Side-chain preferences of a minibinder against a COQ10 START domain protein

An arginine stands among the aliphatic side chains of a helix in the target, a coenzyme Q-binding COQ10 START domain-containing protein from Bdellovibrionota. That helix and the neighbouring strands and loops formed the site for a 63-residue minibinder. All structures and binding outcomes described here were predicted by computation, and none was measured in an experiment.

Target sequence: MAQAEFHEVMDVDRDKLYAAITKYENYPEFVEGMKSVKVERVAPDRARVSYQVSMMKEISYTLEHKENASAGRVEWSLISSDSFKKNSGVWELKAAGRGKTDVRYSLELEFTFPVPGIILNRLVRGSLPSMVKGFVKRASR

Starting binder sequence: MKHLTKEEKQDLVLDVARGLRKAGLSKELAFKLAYSFADDYTEDNEEKKYNVIEAASLFKAAH

In silico complex, binder last:
């Protein structure tokens, strides 16, 4: 199992970043390997999103997202997957001056197949900055 | 064989790093993980090199 957190002030408007994070149907346009997304809105502030990903193999998973636009917060948890045992976390976005956002991202991840814990933590910690920057880039276009 | 020769370790590192680069990781991170895996290599965990590459692929795509 891996747990990691990212916390930096990013050069992007908060509402634009929040929009990029919550427009799940656009992920195939910029998230590498993302083939399709199906969004089921189960409440105004809650969406179940089914992701189909193709990198080295094809996988699918469904996450439930709880959204709070005024707080700049998006939480998710695992509904079902063939590859994840745990997949949960939270985005927390606070305006940090003109065109800047204090970004906090927390993740808990475990796969159904064994991965050495030290390697899994290094993978997650090493990959978080580029993942967050991908959303910032998308939001800034 | 219970431990790798220097050349076998280098071959393993290159093999794992290549898979990680194909999964989308930077060169720096790919080699860091590949060396970590090779440093702890045992015959019992040979199969886990594919699990490391698969995890990298799934993480990049899932987040």
């Amino acid at each position: 199992m891996a747990q990691a957190e990212f916390h930096e002030v990013m050069d992007v408007d908060r509402d634009k970043l929040y929009a990029a994070i919550t427009k799940y149907e656009n992920y195939p346009e910029f998230v590498e390997g993302m083939k399709s997304v199906k969004v089921e809105r189960v409440a105004p502030d809650r969406a179940r999103v089914s992701y189909q990903v193709s990198m080295m193999k094809e996988i699918s998973y469904t996450l439930e997202h709880k959204e709070n636009a005024s707080a700049g917060r998006v939480e998710w948890s695992l509904i079902s997957s063939d590859s994840f045992k745990k997949n949960s976390g939270v985005w927390e976005l606070k305006a940090a001056g003109r065109g800047k956002t204090d970004v906090r991202y927390s993740l808990e991840l475990e796969f159904t197949f064994p991965v050495p814990g030290i390697i899994l933590n290094r993978l997650v910690r090493g990959s978080l900055p580029s993942m967050v920057k991908g959303f910032v880039k998308r939001a800034s276009r | 064989m219970k431990h790798l020769t220097k050349e076998e370790k280098q071959d393993l590192v290159l093999d794992v790093a290549r898979g990680l680069r194909k999964a989308g990781l930077s060169k720096e991170l790919a080699f860091k993980l590949a060396y970590s895996f090779a440093d702890d290599y045992t015959e019992d965990n040979e199969e886990k090199k594919y699990n490391v590459i698969e995890a990298a692929s799934l993480f990049k795509a899932a987040h």

Each trial mutated the running best binder and was compared with it.

Trial 1 made F59V in the binder's third helix, where the phenylalanine had touched target L107, L109, V124 and S127. The mutation was predicted to strengthen binding greatly and was carried forward. Valine lay against target L109, F111, L123 and V124, while binder A62 newly reached target L107 and L109. The smaller side chain probably let the end of the helix settle against these hydrophobic strand residues.

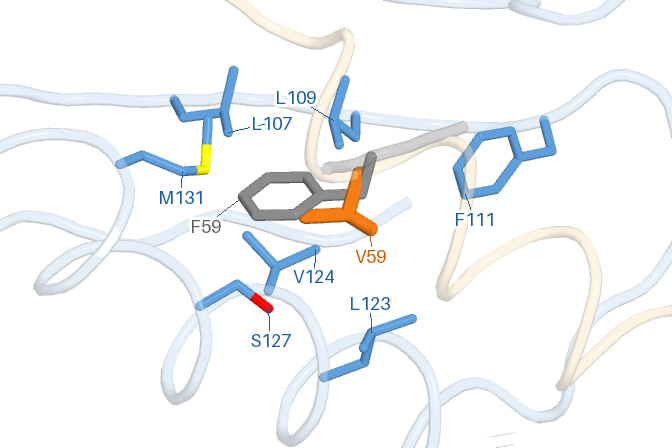
F59V with target L107, L109, F111 and V124, showing the old side chain in gray, the new in orange and target residues in blue. Dashes in these pictures mark polar contacts in a single prediction; the text goes by what most predictions agree on, which may be fewer bonds.

Trial 2 combined K32D, K48T, V52I and S57Y. The old residues lay, respectively, near target R122, at the edge of P116, on I119, and against M55 and M56. Predicted to be beneficial, the set became the running best. Binder D32 formed a salt bridge with target R122, T48 rested on the proline, and the other two kept their partners. Turning charge repulsion into attraction plausibly contributed, although no mutation was isolated.

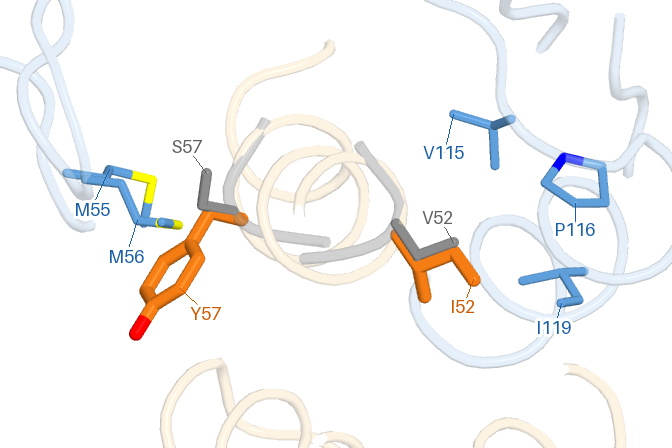
V52I and S57Y with target M55, M56, P116 and I119.

Trial 3 introduced A55F at an alanine resting on target F111. This was expected to hurt severely. No reliable binding geometry emerged, which suggests that the ring was hard to accommodate where the helix approached the target closely.

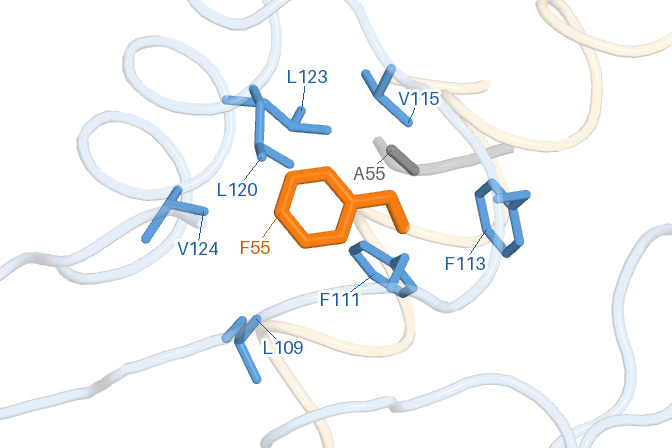
A55F with target F111, F113, L120 and L123.

Trial 4 paired L33F and F37M in the binder's second helix. The leucine had touched target I119, R122 and L123, while the phenylalanine only grazed I119. Binding was predicted to weaken sharply. Binder M37 engaged target I119, but F33 lost it, so an aromatic ring may fit this helical surface less well than leucine.

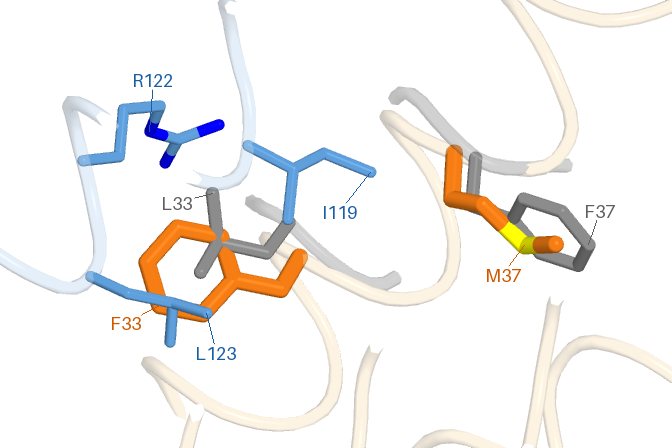
L33F and F37M with target I119, R122 and L123.

Trial 5 changed the same leucine with L33Y and added H63Q at the terminal histidine, which had contacted target Y27, V31 and M34. The pair was predicted to be very harmful. Tyrosine also missed target I119, and glutamine exchanged the histidine's partners for target M131. Either loss could have been responsible.

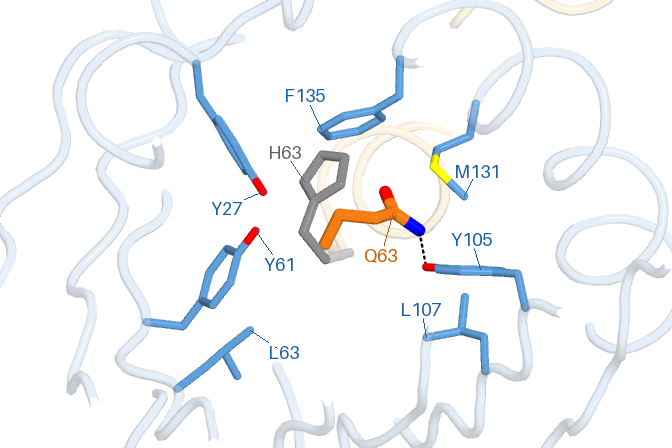
H63Q with target Y27, Y61, M131 and F135.

Trial 6 tested L33E alone, again replacing the leucine on target I119, R122 and L123. The prediction was weaker binding. Glutamate formed a salt bridge with the arginine, but binder D32 lost its own, and both aliphatic partners were abandoned. The variant apparently traded one ion pair for another at the cost of hydrophobic packing.

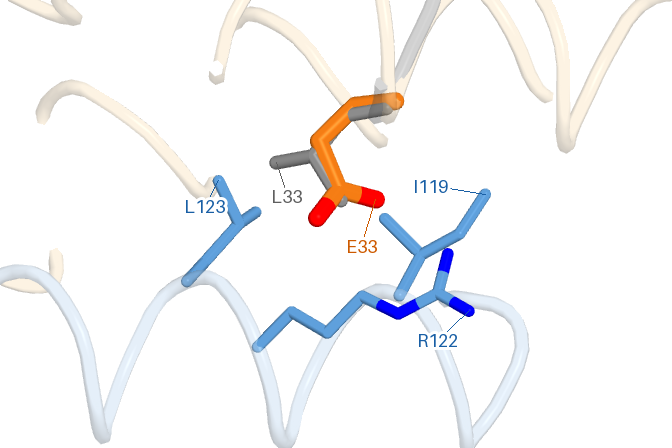
L33E with target I119, R122 and L123.

Trial 7 made A55Y, beside target F111, and A62Y, beside target L107 and L109. Together they were predicted to be strongly deleterious. The binder could not be placed with confidence, perhaps because two large rings crowded spaces previously occupied by methyl groups.

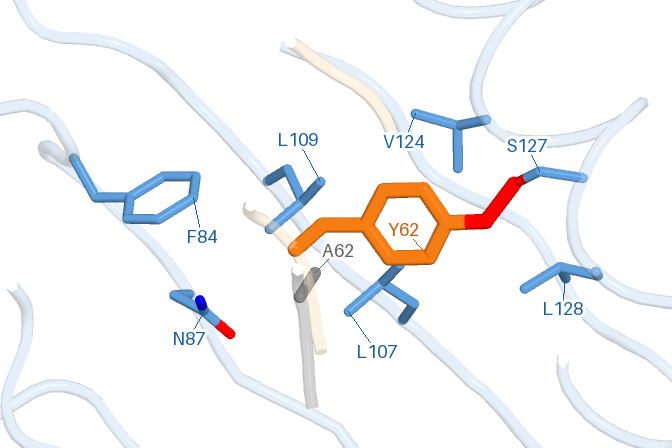
A62Y with target F84, L107, L109 and V124.

Trial 8 joined N51L with A62L. The asparagine had touched target F113 and hydrogen-bonded to the P114 backbone, and the alanine had touched target L107 and L109. The pair was expected to help and was kept. Binder L51 packed against target F113 and P114 without the hydrogen bond, while binder L62 added target V124. Fuller hydrophobic packing may have outweighed the lost bond.

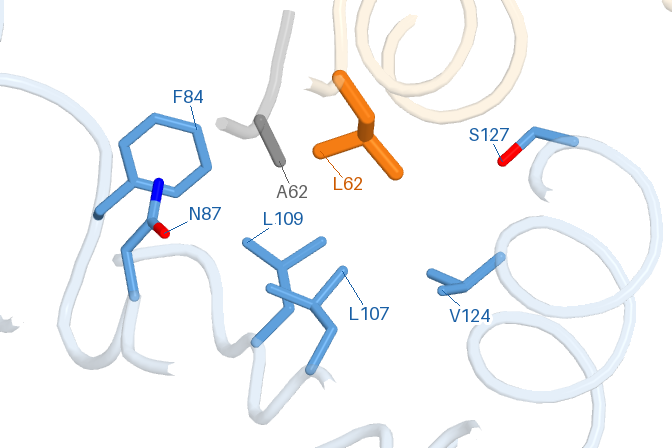
A62L with target L107, L109 and V124.

Trial 9 applied L29V, at a leucine brushing target R122, and L62Y, at the leucine on target L107, L109 and V124. These were predicted to weaken binding greatly. Valine remained peripheral. Tyrosine traded target V124 for L128 and hydrogen-bonded to S127, while binder H63 lost its contact with target Y51 and its hydrogen bond to Y61. The ring may have displaced its neighbour.

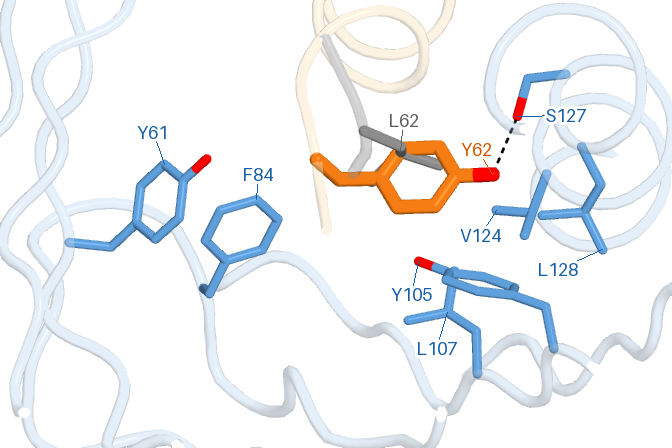
L62Y with target Y61, L107, S127 and L128.

Trial 10 comprised L29I, E54D, L58A and L62D. On the target, the old residues had respectively skimmed R122, formed a salt bridge with K57, covered I59, F111 and F113, and contacted L107, L109 and V124. The combination was expected to hurt badly and gave no dependable pose. Truncating one interface leucine and charging another probably removed much of the hydrophobic contact.

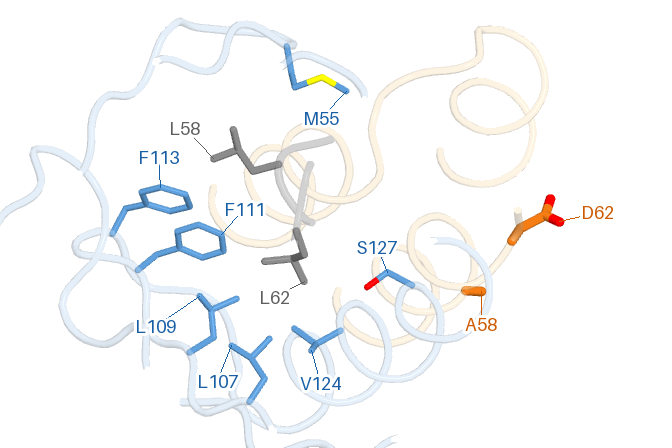
L62D and L58A laid onto the earlier design's pose, with target L107, L109, F111 and F113.

Trial 11 made I52K, E54L, A56M and L58W along the third helix. The isoleucine had touched target P116 and I119, the glutamate K57 and F113, the alanine L123, and the leucine I59, F111 and F113. A large loss of binding was predicted. The model left the binder's position unresolved, so added bulk, misplaced charge and the missing salt bridge all remained possible causes.

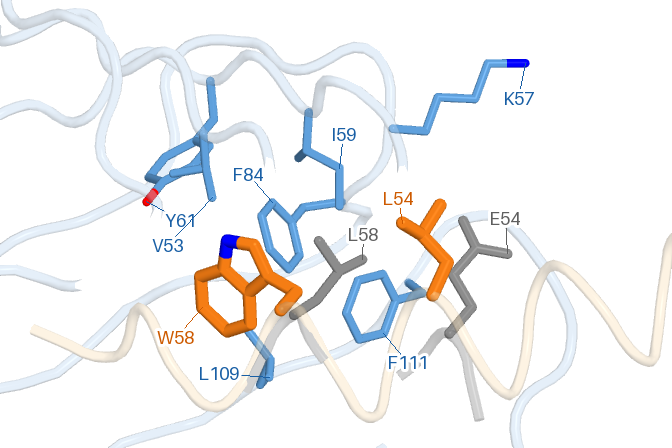
L58W and E54L with target K57, I59 and F111.

Trial 12 combined L25E, I52M, A55S and A61L. Their predecessors had contacted, in order, target L123, P116 with I119, F111 with V115, and V53. This set was predicted to be highly deleterious. Binder L61 added target M55 and I59, but the methionine lost target P116 and the serine lost V115. Extra bulk near one end of the helix may have loosened its hold on that target loop.

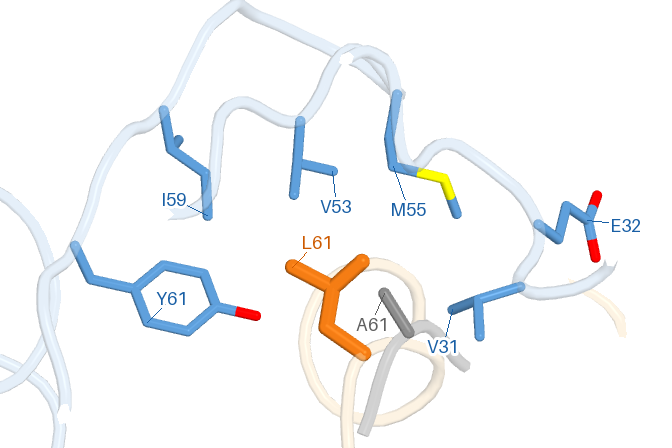
A61L with target V53, M55 and I59.

Trial 13 introduced L29Q, D32K, T42D and L51R. Binder L29 had grazed target R122, D32 had paired with it, T42 had no consistent partner, and L51 had rested on target F113 and P114. The changes were predicted to be harmful. Binder Q29 and D42 made no lasting contact, while the new lysine approached target R122 and the new arginine target K57, making charge repulsion a likely cause.

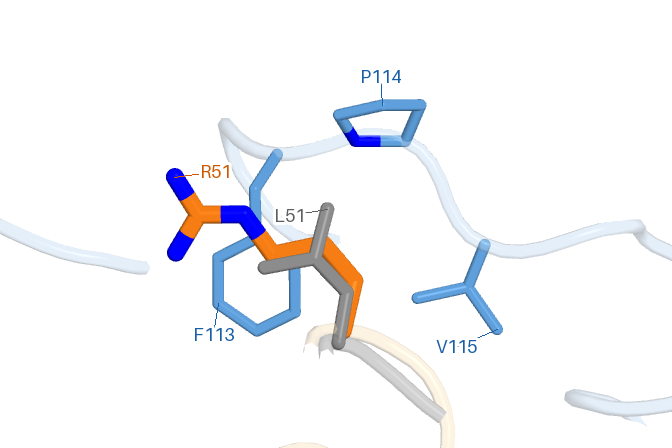
L51R with target F113, P114 and V115.

Trial 14 paired L25E, at the leucine on target L123, with H63A. The histidine had sat among target Y27, Y51 and F135 and hydrogen-bonded to Y61. Binding was predicted to weaken. Alanine retained a backbone hydrogen bond to target Y105 but lost Y51 and Y61, and glutamate put a charge against target L123. Both changes could have contributed.

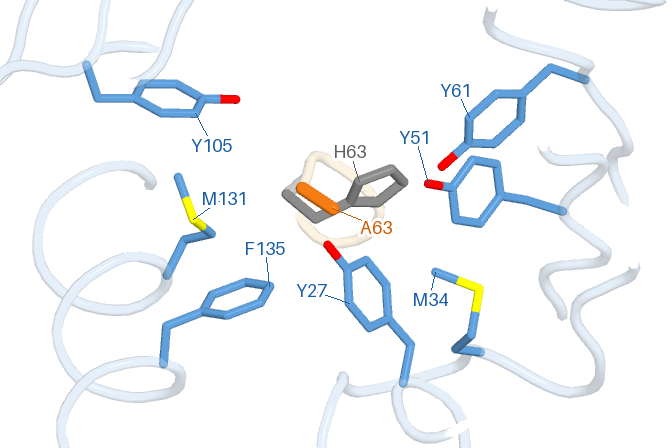
H63A with target Y27, Y51, Y61, Y105 and F135.

Trial 15 made A56T, next to target L123, and L62A, at the leucine touching target L107, L109 and V124. The pair was expected to hurt greatly. Threonine kept its partner, whereas alanine no longer reached target V124. Together with trial 8, this suggested that leucine filled the space around binder position 62 better, though neither trial changed it alone.

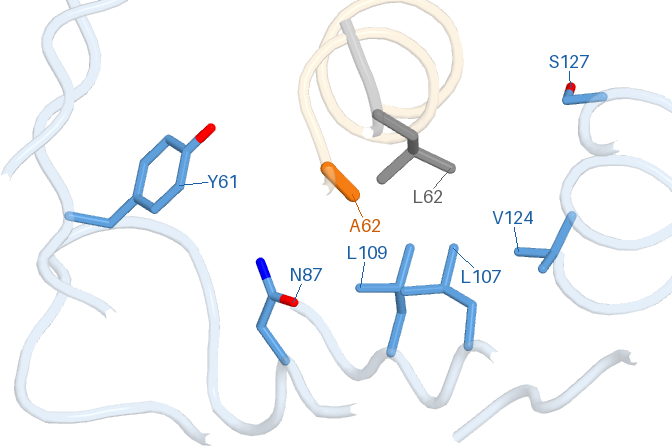
L62A with target L107, L109 and V124.

Trial 16 combined S36I and L51N. The serine had scarcely reached target I119, and the leucine had lain on target F113 and P114. These mutations were predicted to strengthen binding and entered the running best. Isoleucine packed against target I119, and asparagine restored the hydrogen bond to the target P114 backbone. Either the added nonpolar contact or the satisfied backbone group could explain the gain.

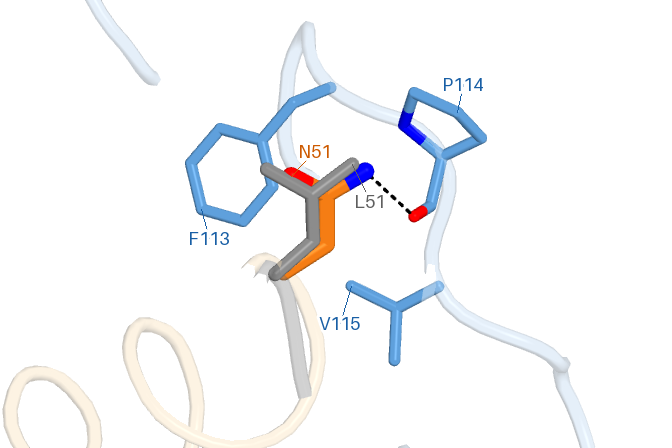
L51N with target F113, P114 and V115.

Trial 17 tested E54F and A55F. The glutamate had engaged target K57 and F113, and the alanine target F111 and V115. The pair was predicted to be deleterious. Unlike in trial 3, binder F55 found a place, against target F111, L120, L123 and V124. However, the salt bridge to target K57 disappeared and binder L58 lost target M55 and F113, so the rings seemingly gained contacts at the expense of existing ones.

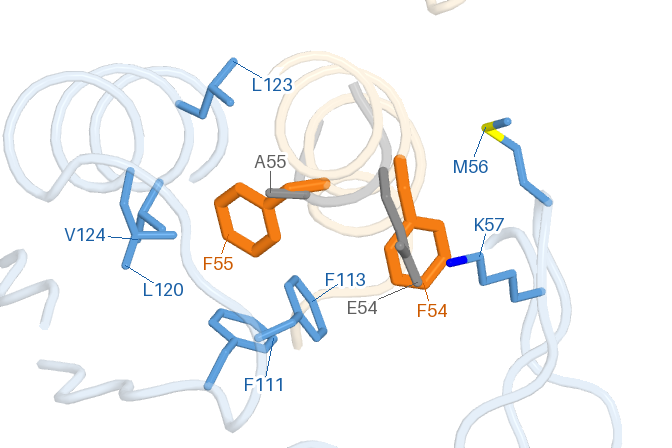
A55F and E54F with target K57, F111, F113 and L123.

Trial 18 comprised L29Y and D32E, at residues contacting target R122, E54Q, at the partner of target K57, and H63V, at the histidine bonded to target Y61. The set was expected to hurt. Tyrosine hydrogen-bonded to the arginine's backbone and binder E32 preserved its salt bridge. The ion pair with target K57 and the hydrogen bond to Y61 were lost, which may have cost more than was gained.

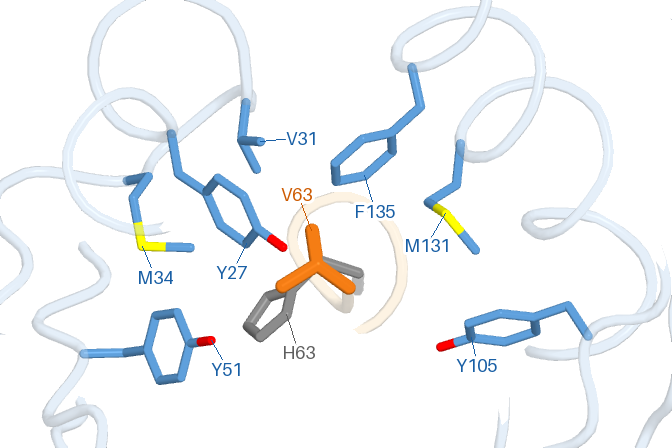
H63V with target Y27, V31, Y51 and F135.

Trial 19 made I52V, A55E, A61G and H63D. The isoleucine had touched target P116 and I119, the first alanine F111 and V115, the second V53, and the histidine the aromatic cluster around Y51. Binding was predicted to weaken drastically, and no trustworthy complex was obtained. Carboxylates in largely nonpolar surroundings and a helix-loosening glycine were plausible causes.

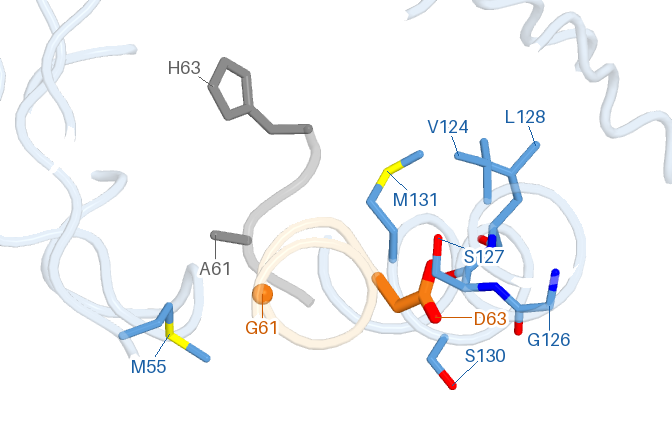
H63D and A61G laid onto the earlier design's pose, with target M55, S127 and M131.

The best design overall came from trial 16 and carried K32D, S36I, K48T, V52I, S57Y, F59V and A62L. Its interface was modelled with confidence, and it was predicted to bind far more strongly than the start.

Final binder sequence: MKHLTKEEKQDLVLDVARGLRKAGLSKELAFDLAYIFADDYTEDNEETKYNIIEAAYLVKALH

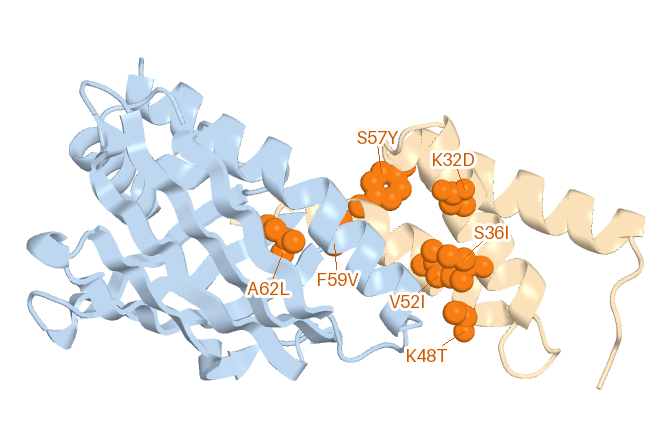
The final complex, with the target in pale blue, the binder in pale orange and side chains that differ from the start as orange spheres.

The predictions favored a mostly hydrophobic face carried by the binder's third helix and tail, with closely matched side-chain sizes. Single mutations supported alanine over phenylalanine at binder position 55, valine over phenylalanine at 59 and, on the second helix, leucine over glutamate at 33. Combined mutations pointed less directly to leucines at 58 and 62, facing target F111, F113, L107 and L109, and to isoleucines at 36 and 52, facing target I119.

Around this core, the predictions favored acidic residues at binder positions 32 and 54, opposite target R122 and K57, and histidine at 63 to hydrogen-bond within the target's aromatic cluster. Asparagine at 51 offered a further hydrogen bond, although leucine there also appeared in an improved variant. The disfavored variants suggest avoiding aromatic rings at binder positions 33, 55, 59 and 62, positive charge at 32 and 51, and acidic residues on the hydrophobic face.